The target is a PRC-barrel domain-containing protein from Curtobacterium, possibly just one domain of it.

Target sequence: MQTSTAPAFRIRSTPVARSRGDLRVLDVRDDLSRVTRANGEIVGYVDRVDVAGGTAYRARRYVATERRFVELPNVWSADDAVDCLRWG

Starting binder sequence: SEKLKKKLRKEIISLVKEVIKKGKMKAFTVENLNDPKHIFYVDVTPQAILIYDNKTGKEKELPYEEKELKRKLKELSEIELFVIVEVLKRV

Modelled complex:
């Protein structure tokens, strides 16, 4: 019997994801990963792009003081892209 | 129902005002307990709310400018509206 107007959800502010050090990496789509801190704060995104020479990865770092994303140079490894979001 | 959707849209508009004040950027994973493989990924950013539905493969953007927010909210399904409400309460 349906007695409620609200669906049943489980909501997590820290996505279920793989870890890369203190960062969490969630594959949202085939070509997009979200990178967060353990508390759910978004650090940036990693795009998977096809380029000459193969598959590359591009990080987009969220710069909180400017409230915008900055694209970083392509790298050849998803973990390298994630590391770029941590360090710089 | 349409009455329920109108109520949810009004609630979202109110909640967004508080979210703008906070200026936080936070990610949520929303599991539909009635359909375990159905997941929404919701990013609350300083400029917009992004919602991705893994069943449709579609991402929708809710900008915070009120006129555009109202327009975009009319494009959301009842379940998407519920998801947004519950997420915004937790920001």
């Amino acid at each position: 019997m349906q007695t409620s107007t609200a669906p049943a959800f489980r909501i997590r502010s820290t996505p279920v994801a793989r870890s890369r050090g203190d960062l969490r990496v969630l594959d949202v789509r085939d070509d997009l990963s979200r990178v967060t801190r353990a508390n759910g704060e978004i650090v940036g995104y990693v795009d998977r792009v096809d380029v000459a020479g193969g598959t590359a990865y591009r990080a987009r770092r969220y710069v909180a003081t400017e409230r915008r994303f900055v694209e970083l140079p392509n790298v050849w490894s998803a973990d390298d892209a994630v590391d770029c979001l941590r360090w710089g | 129902s349409e009455k329920l959707k109108k109520k949810l849209r009004k609630e979202i508009i109110s909640l967004v005002k508080e979210v703008i004040k906070k200026g936080k950027m936070k990610a949520f994973t929303v599991e539909n307990l009635n359909d375990p493989k159905h997941i929404f990924y919701v990013d609350v950013t300083p400029q917009a709310i992004l919602i991705y539905d893994n069943k449709t493969g579609k991402e929708k953007e809710l900008p915070y400018e009120e006129k555009e927010l109202k327009r975009k909210l009319k494009e959301l399904s009842e379940i998407e509206l519920f998801v947004i409400v519950e997420v915004l309460k937790r920001v």

Every structure and binding effect described here is a computed prediction, and none has been measured in a laboratory.

The starting design is the first incumbent. Its D43, on strand 2, forms a salt bridge with target R34, hydrogen-bonds to target Y45 and rests against target I42. In your opinion, does D43->L push predicted affinity up or down?

Result: Down. The mutant cannot be placed on the target with confidence. Leucine offers neither a charge nor a side-chain hydrogen bond, which probably explains the loss.

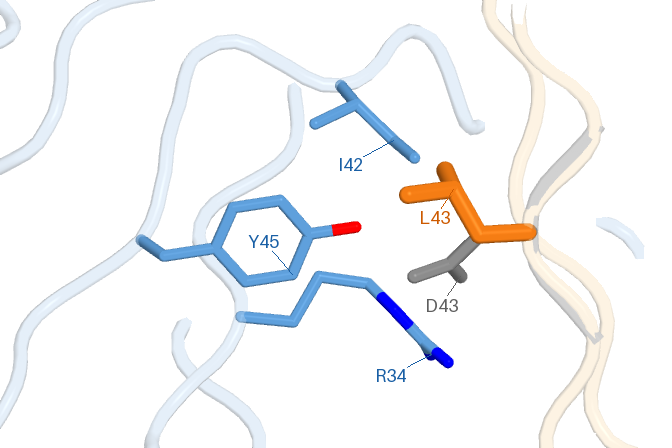
D43->L near target R34, I42 and Y45, with the old side chain gray, the new one orange and target residues blue, as in every close-up. These views use one predicted model apiece and draw its polar contacts as dashes; the description keeps to bonds found in a majority of the models.

The next mutant combines D43->M, at the same salt bridge, with F82->T and V83->L on helix 3. Binder F82 touches target A6, P7 and F9, and binder V83 touches target F9. Do these swaps make a weaker predicted binder?

Result: Yes, weaker, with no reliable binding geometry. Losing the aspartate again is a plausible cause, but the helix swaps may share the blame.

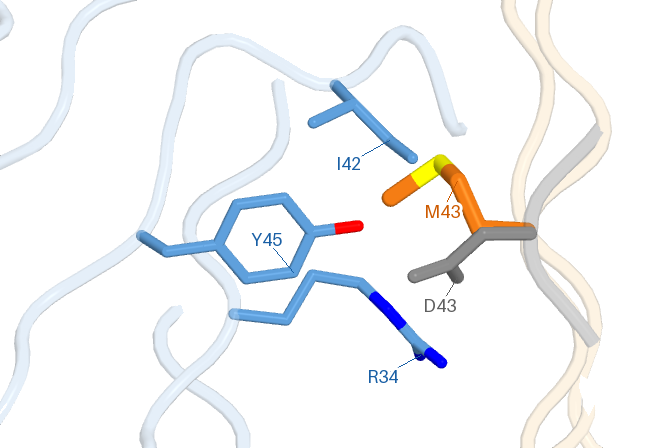
D43->M beside target R34, I42 and Y45.

Binder A27, on strand 1, lies against target R34 and I42 and makes a backbone hydrogen bond with target G40. Claim: the A27->G mutant and the incumbent are predicted to bind about equally. True or false?

Result: False; the mutant is predicted to bind worse, and its placement is uncertain. Glycine removes the methyl group and may make the strand too flexible.

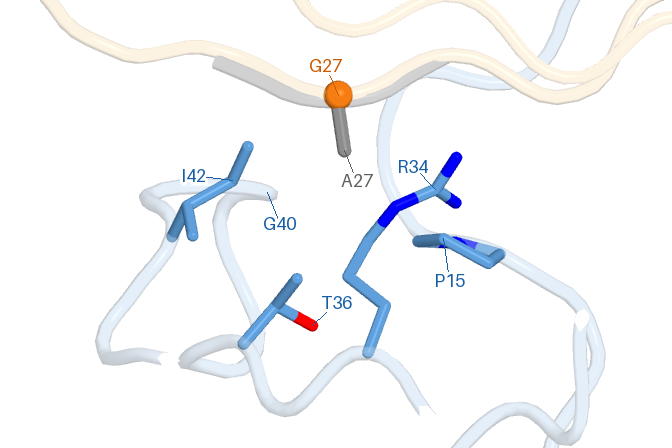
A27->G among target residues including R34, G40 and I42.

Binder I79, on helix 3, touches target F9. Would you expect I79->L to help the binder engage the target?

Result: No, modelled engagement seems unaffected, and the incumbent stays. Leucine keeps the contact with target F9 and also reaches target P7, so either hydrophobic shape appears to serve.

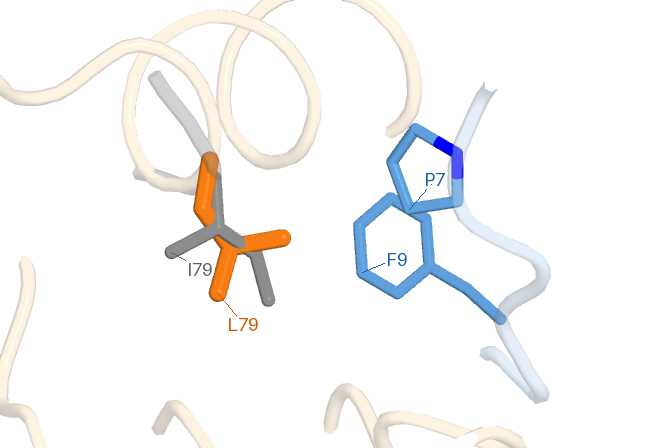
I79->L with target P7 and F9.

Return to binder A27, beside target R34, G40 and I42. Which way do you think A27->Y moves predicted affinity?

Result: Down, and no dependable complex emerges. The ring probably needs more room than the site offers. With glycine also unfavorable, alanine looks like a good compromise between flexibility and bulk.

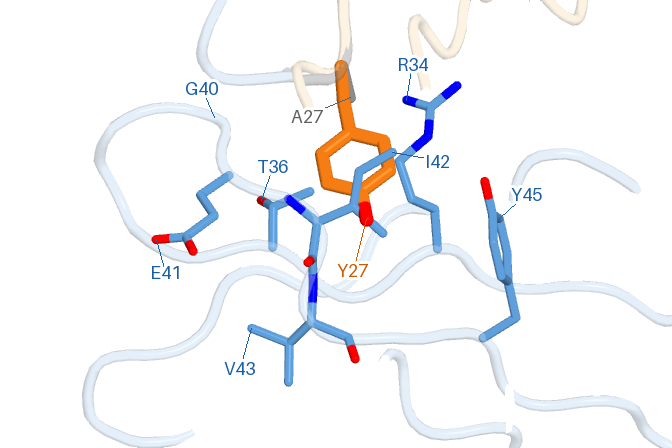
A27->Y near target R34, G40, I42 and Y45.

Binder V83 sits on helix 3 against target F9. Does V83->Y weaken predicted binding?

Result: No, it is about unchanged, and the swap is not kept. Tyrosine still meets target F9 and binder V87 now leans on target I11, but binder F82 leaves target A6 and P7, and binder E31 loses its packing against target R10. The gains and losses may cancel.

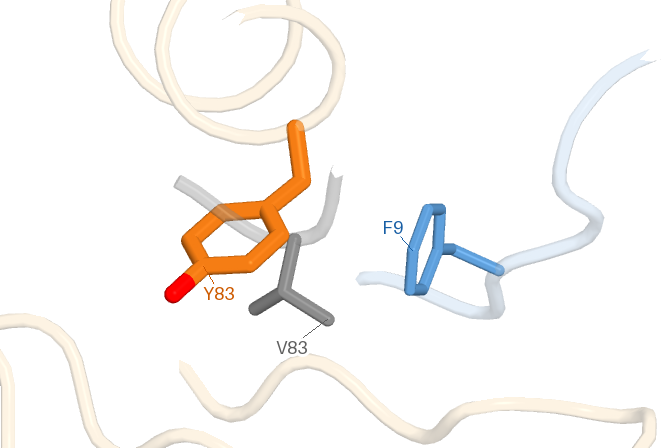
V83->Y next to target F9.

Binder E31, on strand 1, pairs its backbone with target R10 and forms salt bridges with target R10 and R12. Binder Y52, on strand 3, touches target V28 and R29, and binder E59, on strand 4, forms a salt bridge with that same R29. Claim: a mutant with E31->A, Y52->F and E59->N matches the incumbent in predicted binding. True or false?

Result: False; it is predicted to bind worse, with no trustworthy placement. Removing acids that face arginines is a likely cause, though no single swap can be blamed.

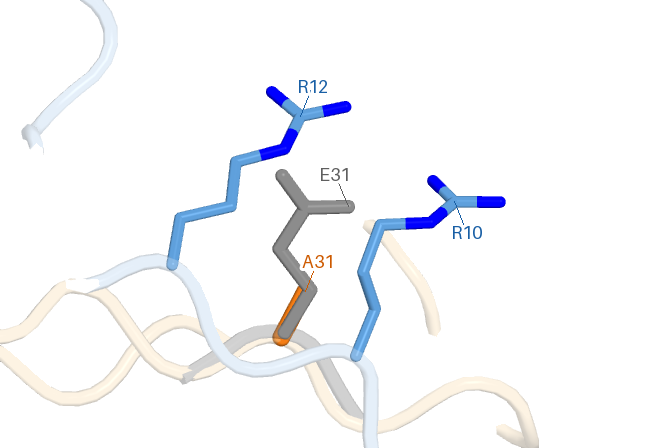
E31->A with target R10 and R12.

Now take binder Y52 alone, lying against target V28 and R29. Would you expect Y52->L to help engagement?

Result: No, it is predicted to hinder it, leaving the binding geometry unresolved. A flat tyrosine can lie along an arginine and offer it a polar group, and leucine probably replaces it poorly.

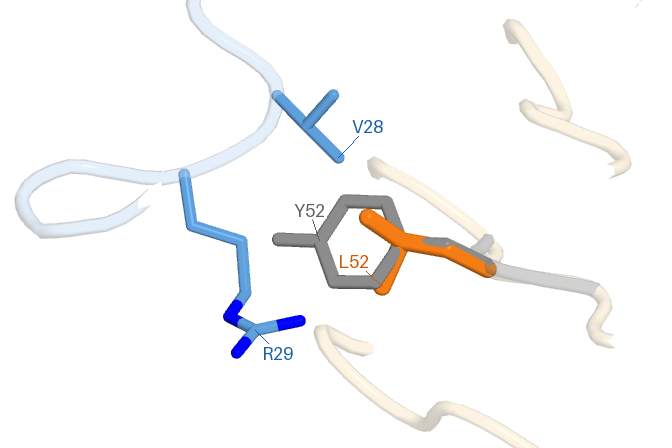
Y52->L with target V28 and R29.

Binder P46, in a loop, touches target Y62 and R67. What is your view: does P46->S send predicted affinity up or down?

Result: Neither direction, it seems, so proline stays. Serine finds no lasting partner, and the binder settles differently. Binder M25 loses its backbone bond to target I42 and its contact with target Y62, while binder A27 gains a backbone bond to target T14 and binder Y41 reaches target R29. The new arrangement apparently compensates.

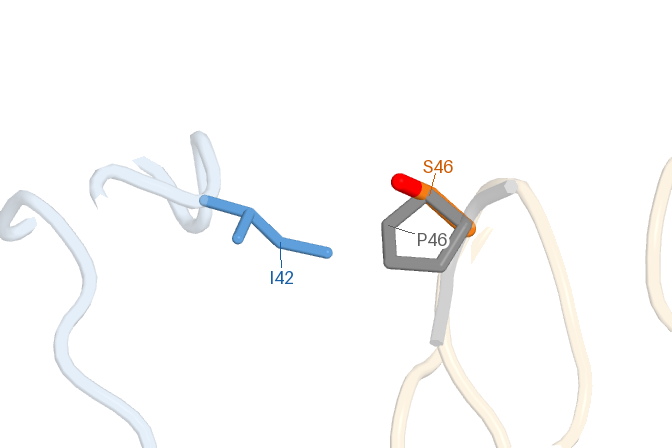
P46->S near target I42.

Binder V30, on strand 1, rests against target F9 and I11. Does V30->D make a weaker predicted binder?

Result: Yes, far weaker, and the mutant has no convincing position on the target. Burying a charge against these hydrophobic side chains is probably costly, and aspartate is also a poor strand former.

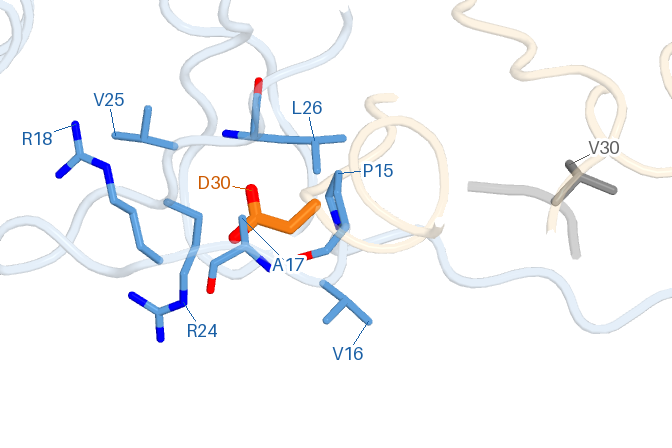
V30->D shown with target residues including P15, V16, R18 and L26.

Binder V87, on helix 3, only grazes target I11. Claim: the V87->I mutant and the incumbent have about equal predicted affinity. True or false?

Result: True, about equal, and the incumbent stands. The longer side chain makes firmer contact with target I11, but binder E86 loses its own, so one contact may simply replace another.

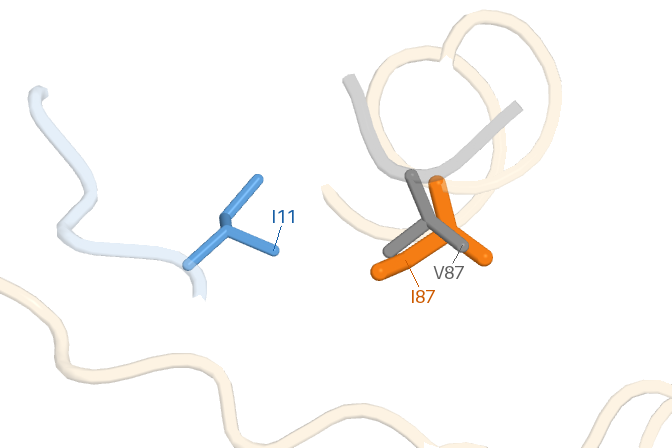
V87->I beside target I11.

Binder L33, in the loop after strand 1, makes a backbone hydrogen bond with target A8 and touches target A8, F9 and R10. Would you expect L33->V to help engagement?

Result: No, modelled engagement seems unaffected, and the swap is dropped. Valine keeps the backbone bond and the contacts with target A8 and F9 but misses target R10. Packing also lapses between binder E31 and target R10, and between binder E86 and target I11, apparently at little cost.

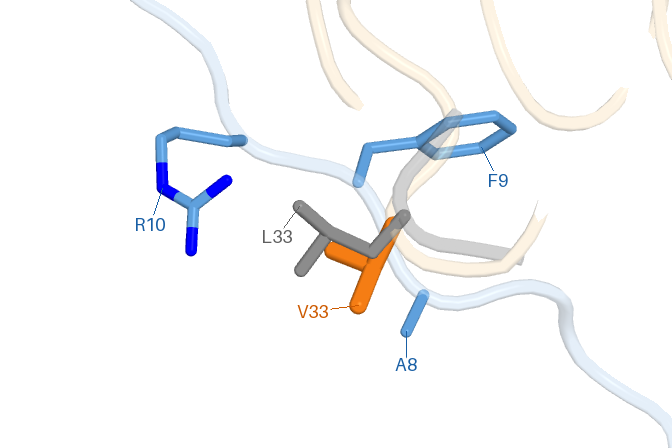
L33->V with target A8, F9 and R10.

Stay with binder L33 and its partners, target A8, F9 and R10. Would you say L33->I raises or lowers predicted affinity?

Result: Neither, it seems, and the incumbent remains. Like valine, isoleucine holds target A8 and F9 and lets go of target R10. The preserved backbone bond may matter more than side-chain shape.

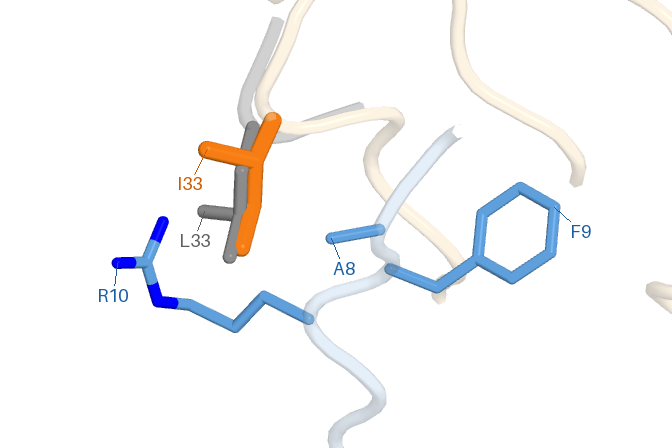
L33->I with target A8, F9 and R10.

Binder M25, in the loop before strand 1, makes a backbone bond with target I42 and touches target I42, Y62 and F69. Binder T29, on strand 1, pairs its backbone with target R12, and binder Y41, on strand 2, touches target L26 and V28. Do M25->A, T29->I and Y41->E together weaken predicted binding?

Result: Yes, it is weaker, and no well-defined complex appears. Putting glutamate against hydrophobic target L26 and V28 could be costly, but this mutant cannot separate the swaps.

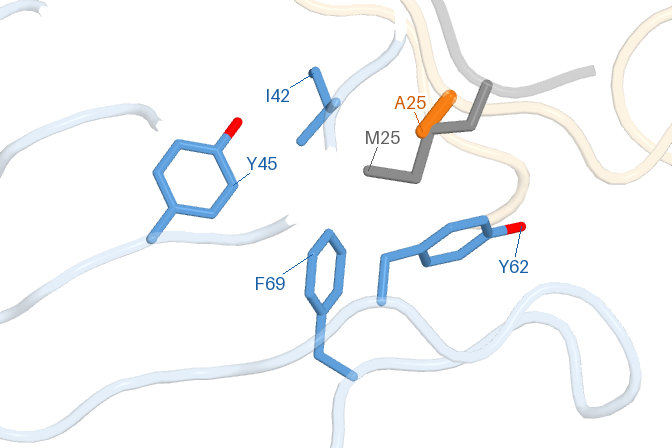
M25->A near target I42, Y45, Y62 and F69.

Consider M25->A alone, replacing the methionine that touches target I42, Y62 and F69. Claim: this mutant and the incumbent are predicted to bind about equally. True or false?

Result: False; the mutant is predicted to bind better and becomes the incumbent. The binder repositions, with its A25 against target R34. Binder A27 leaves target R34, G40 and I42, bonds to the backbone of target T14 and touches target V28, while binder Y41 reaches target R29.

The smaller residue may let strand 1 pair further along the target's strand. However, P46->S gives the same bond to target T14 with no predicted gain, so that bond is not the whole explanation. The previous mutant's loss now points to T29->I, Y41->E or the combination.

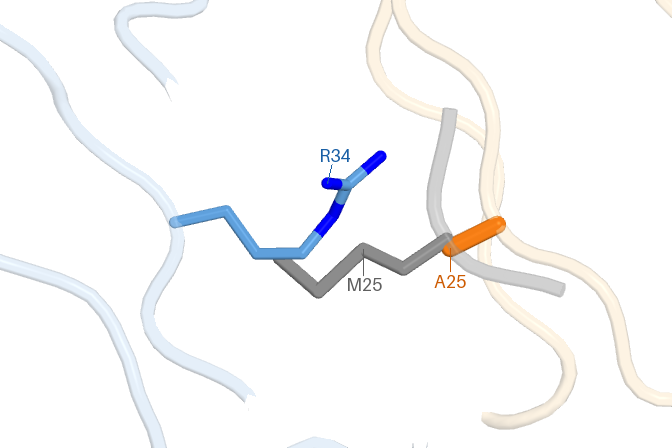
M25->A beside target R34.

In this incumbent, binder V30 still lies against target F9 and I11. Would you expect V30->A to help engagement?

Result: No, modelled engagement seems unaffected, so valine stays. Alanine keeps target F9 but loses target I11. Binder N32 and F40 close in on target F9, and binder D43 gains packing against target R34. Aspartate's earlier trouble here therefore seems to lie in its own chemistry more than in the loss of valine's bulk.

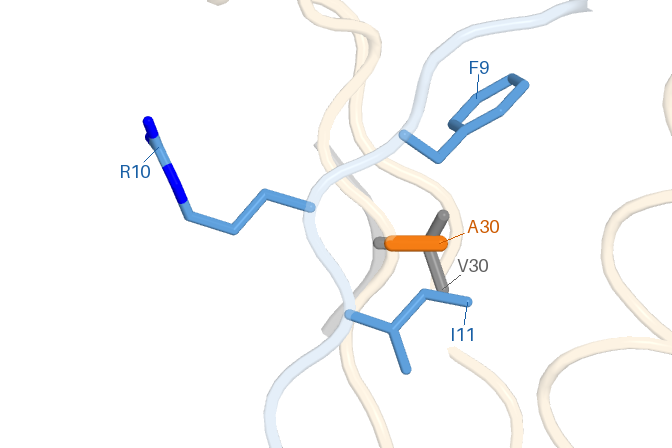
V30->A with target F9, R10 and I11.

Binder N32, at the end of strand 1, only brushes target A8 and F9. In your judgment, does N32->Y push predicted affinity up or down?

Result: Up, and this mutant takes over as the incumbent. Tyrosine lies against target P7 and F9. Aromatic rings fit well against proline and phenylalanine, so it probably covers a hydrophobic patch that asparagine leaves largely unused.

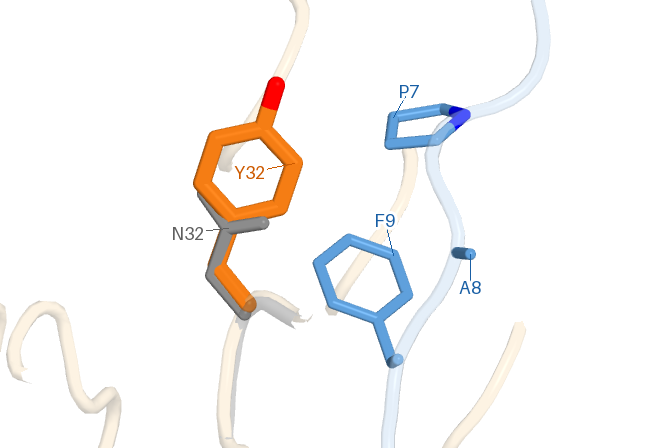
N32->Y with target P7, A8 and F9.

Binder L33 bonds to the backbone of target A8 and touches target A8, F9 and R10. Binder A48, on strand 3, scarcely reaches target F69, and binder P63, on strand 4, has no lasting target partner. Do L33->S, A48->L and P63->F together make a weaker predicted binder?

Result: No, a stronger one, and all three swaps are kept. Binder S33 gives up target F9 and R10 but retains the backbone bond and adds a side-chain hydrogen bond to the backbone of target A8. Binder L48 meets target Y45, Y62 and F69, and binder F63 lies against target Y62, R67, R68 and F69.

Elsewhere, binder E61 gains a salt bridge with target R60, binder E59 is no longer close to the like-charged target D47, and binder T45 leaves target I42. Covering the target's aromatic patch is a plausible source of the gain, but no swap is tested alone.

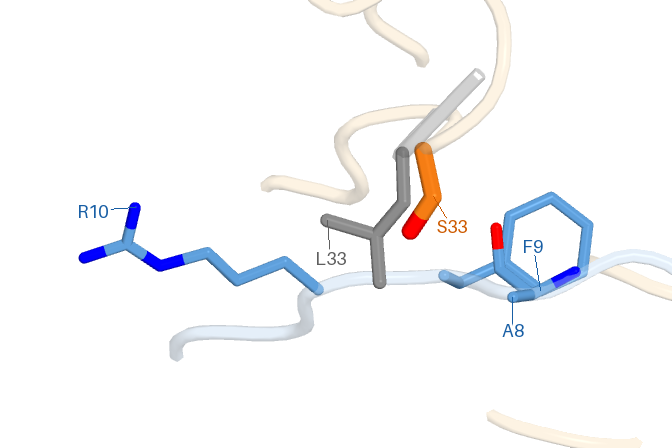
L33->S with target A8, F9 and R10.

This incumbent is the best design overall. It carries M25->A, N32->Y, L33->S, A48->L and P63->F, has a confidently modelled interface, and is predicted to bind far better than the start.

Final binder sequence: SEKLKKKLRKEIISLVKEVIKKGKAKAFTVEYSNDPKHIFYVDVTPQLILIYDNKTGKEKELFYEEKELKRKLKELSEIELFVIVEVLKRV

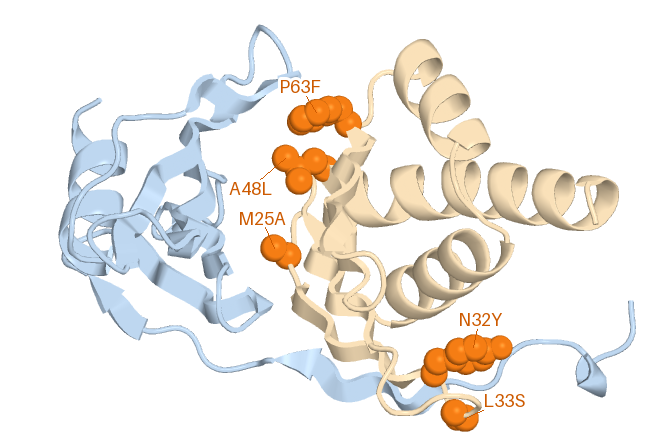
The whole final complex, with the target pale blue, the binder pale orange and side chains that differ from the start as orange spheres.

The predictions favor a binder whose residues 27 to 33 pair backbone to backbone with target T14, R12, R10 and A8. Along this stretch they prefer alanine at binder 25, a small nonpolar residue at 30 and tyrosine at 32, over target P7 and F9. Alanine also suits binder 27, at least in the starting arrangement. Binder 33 accepts several side chains, all preserving the backbone bond. Helix 3 covers target F9 and I11, with no predicted gain from the hydrophobic alternatives tried singly at binder 79, 83 and 87.

Around the target's arginines, the predictions favor keeping binder D43 by target R34 and binder Y52 by target R29. Acids at binder 31, 59 and 61, facing target R10, R29 and R60, and large hydrophobic residues at binder 48 and 63, over target Y62 and F69, also belong to the best design, though their individual effects are untested. The predictions argue against a hydrophobic replacement for binder D43, glycine or a bulky ring at binder 27, leucine at binder 52 and, most strongly, aspartate at binder 30.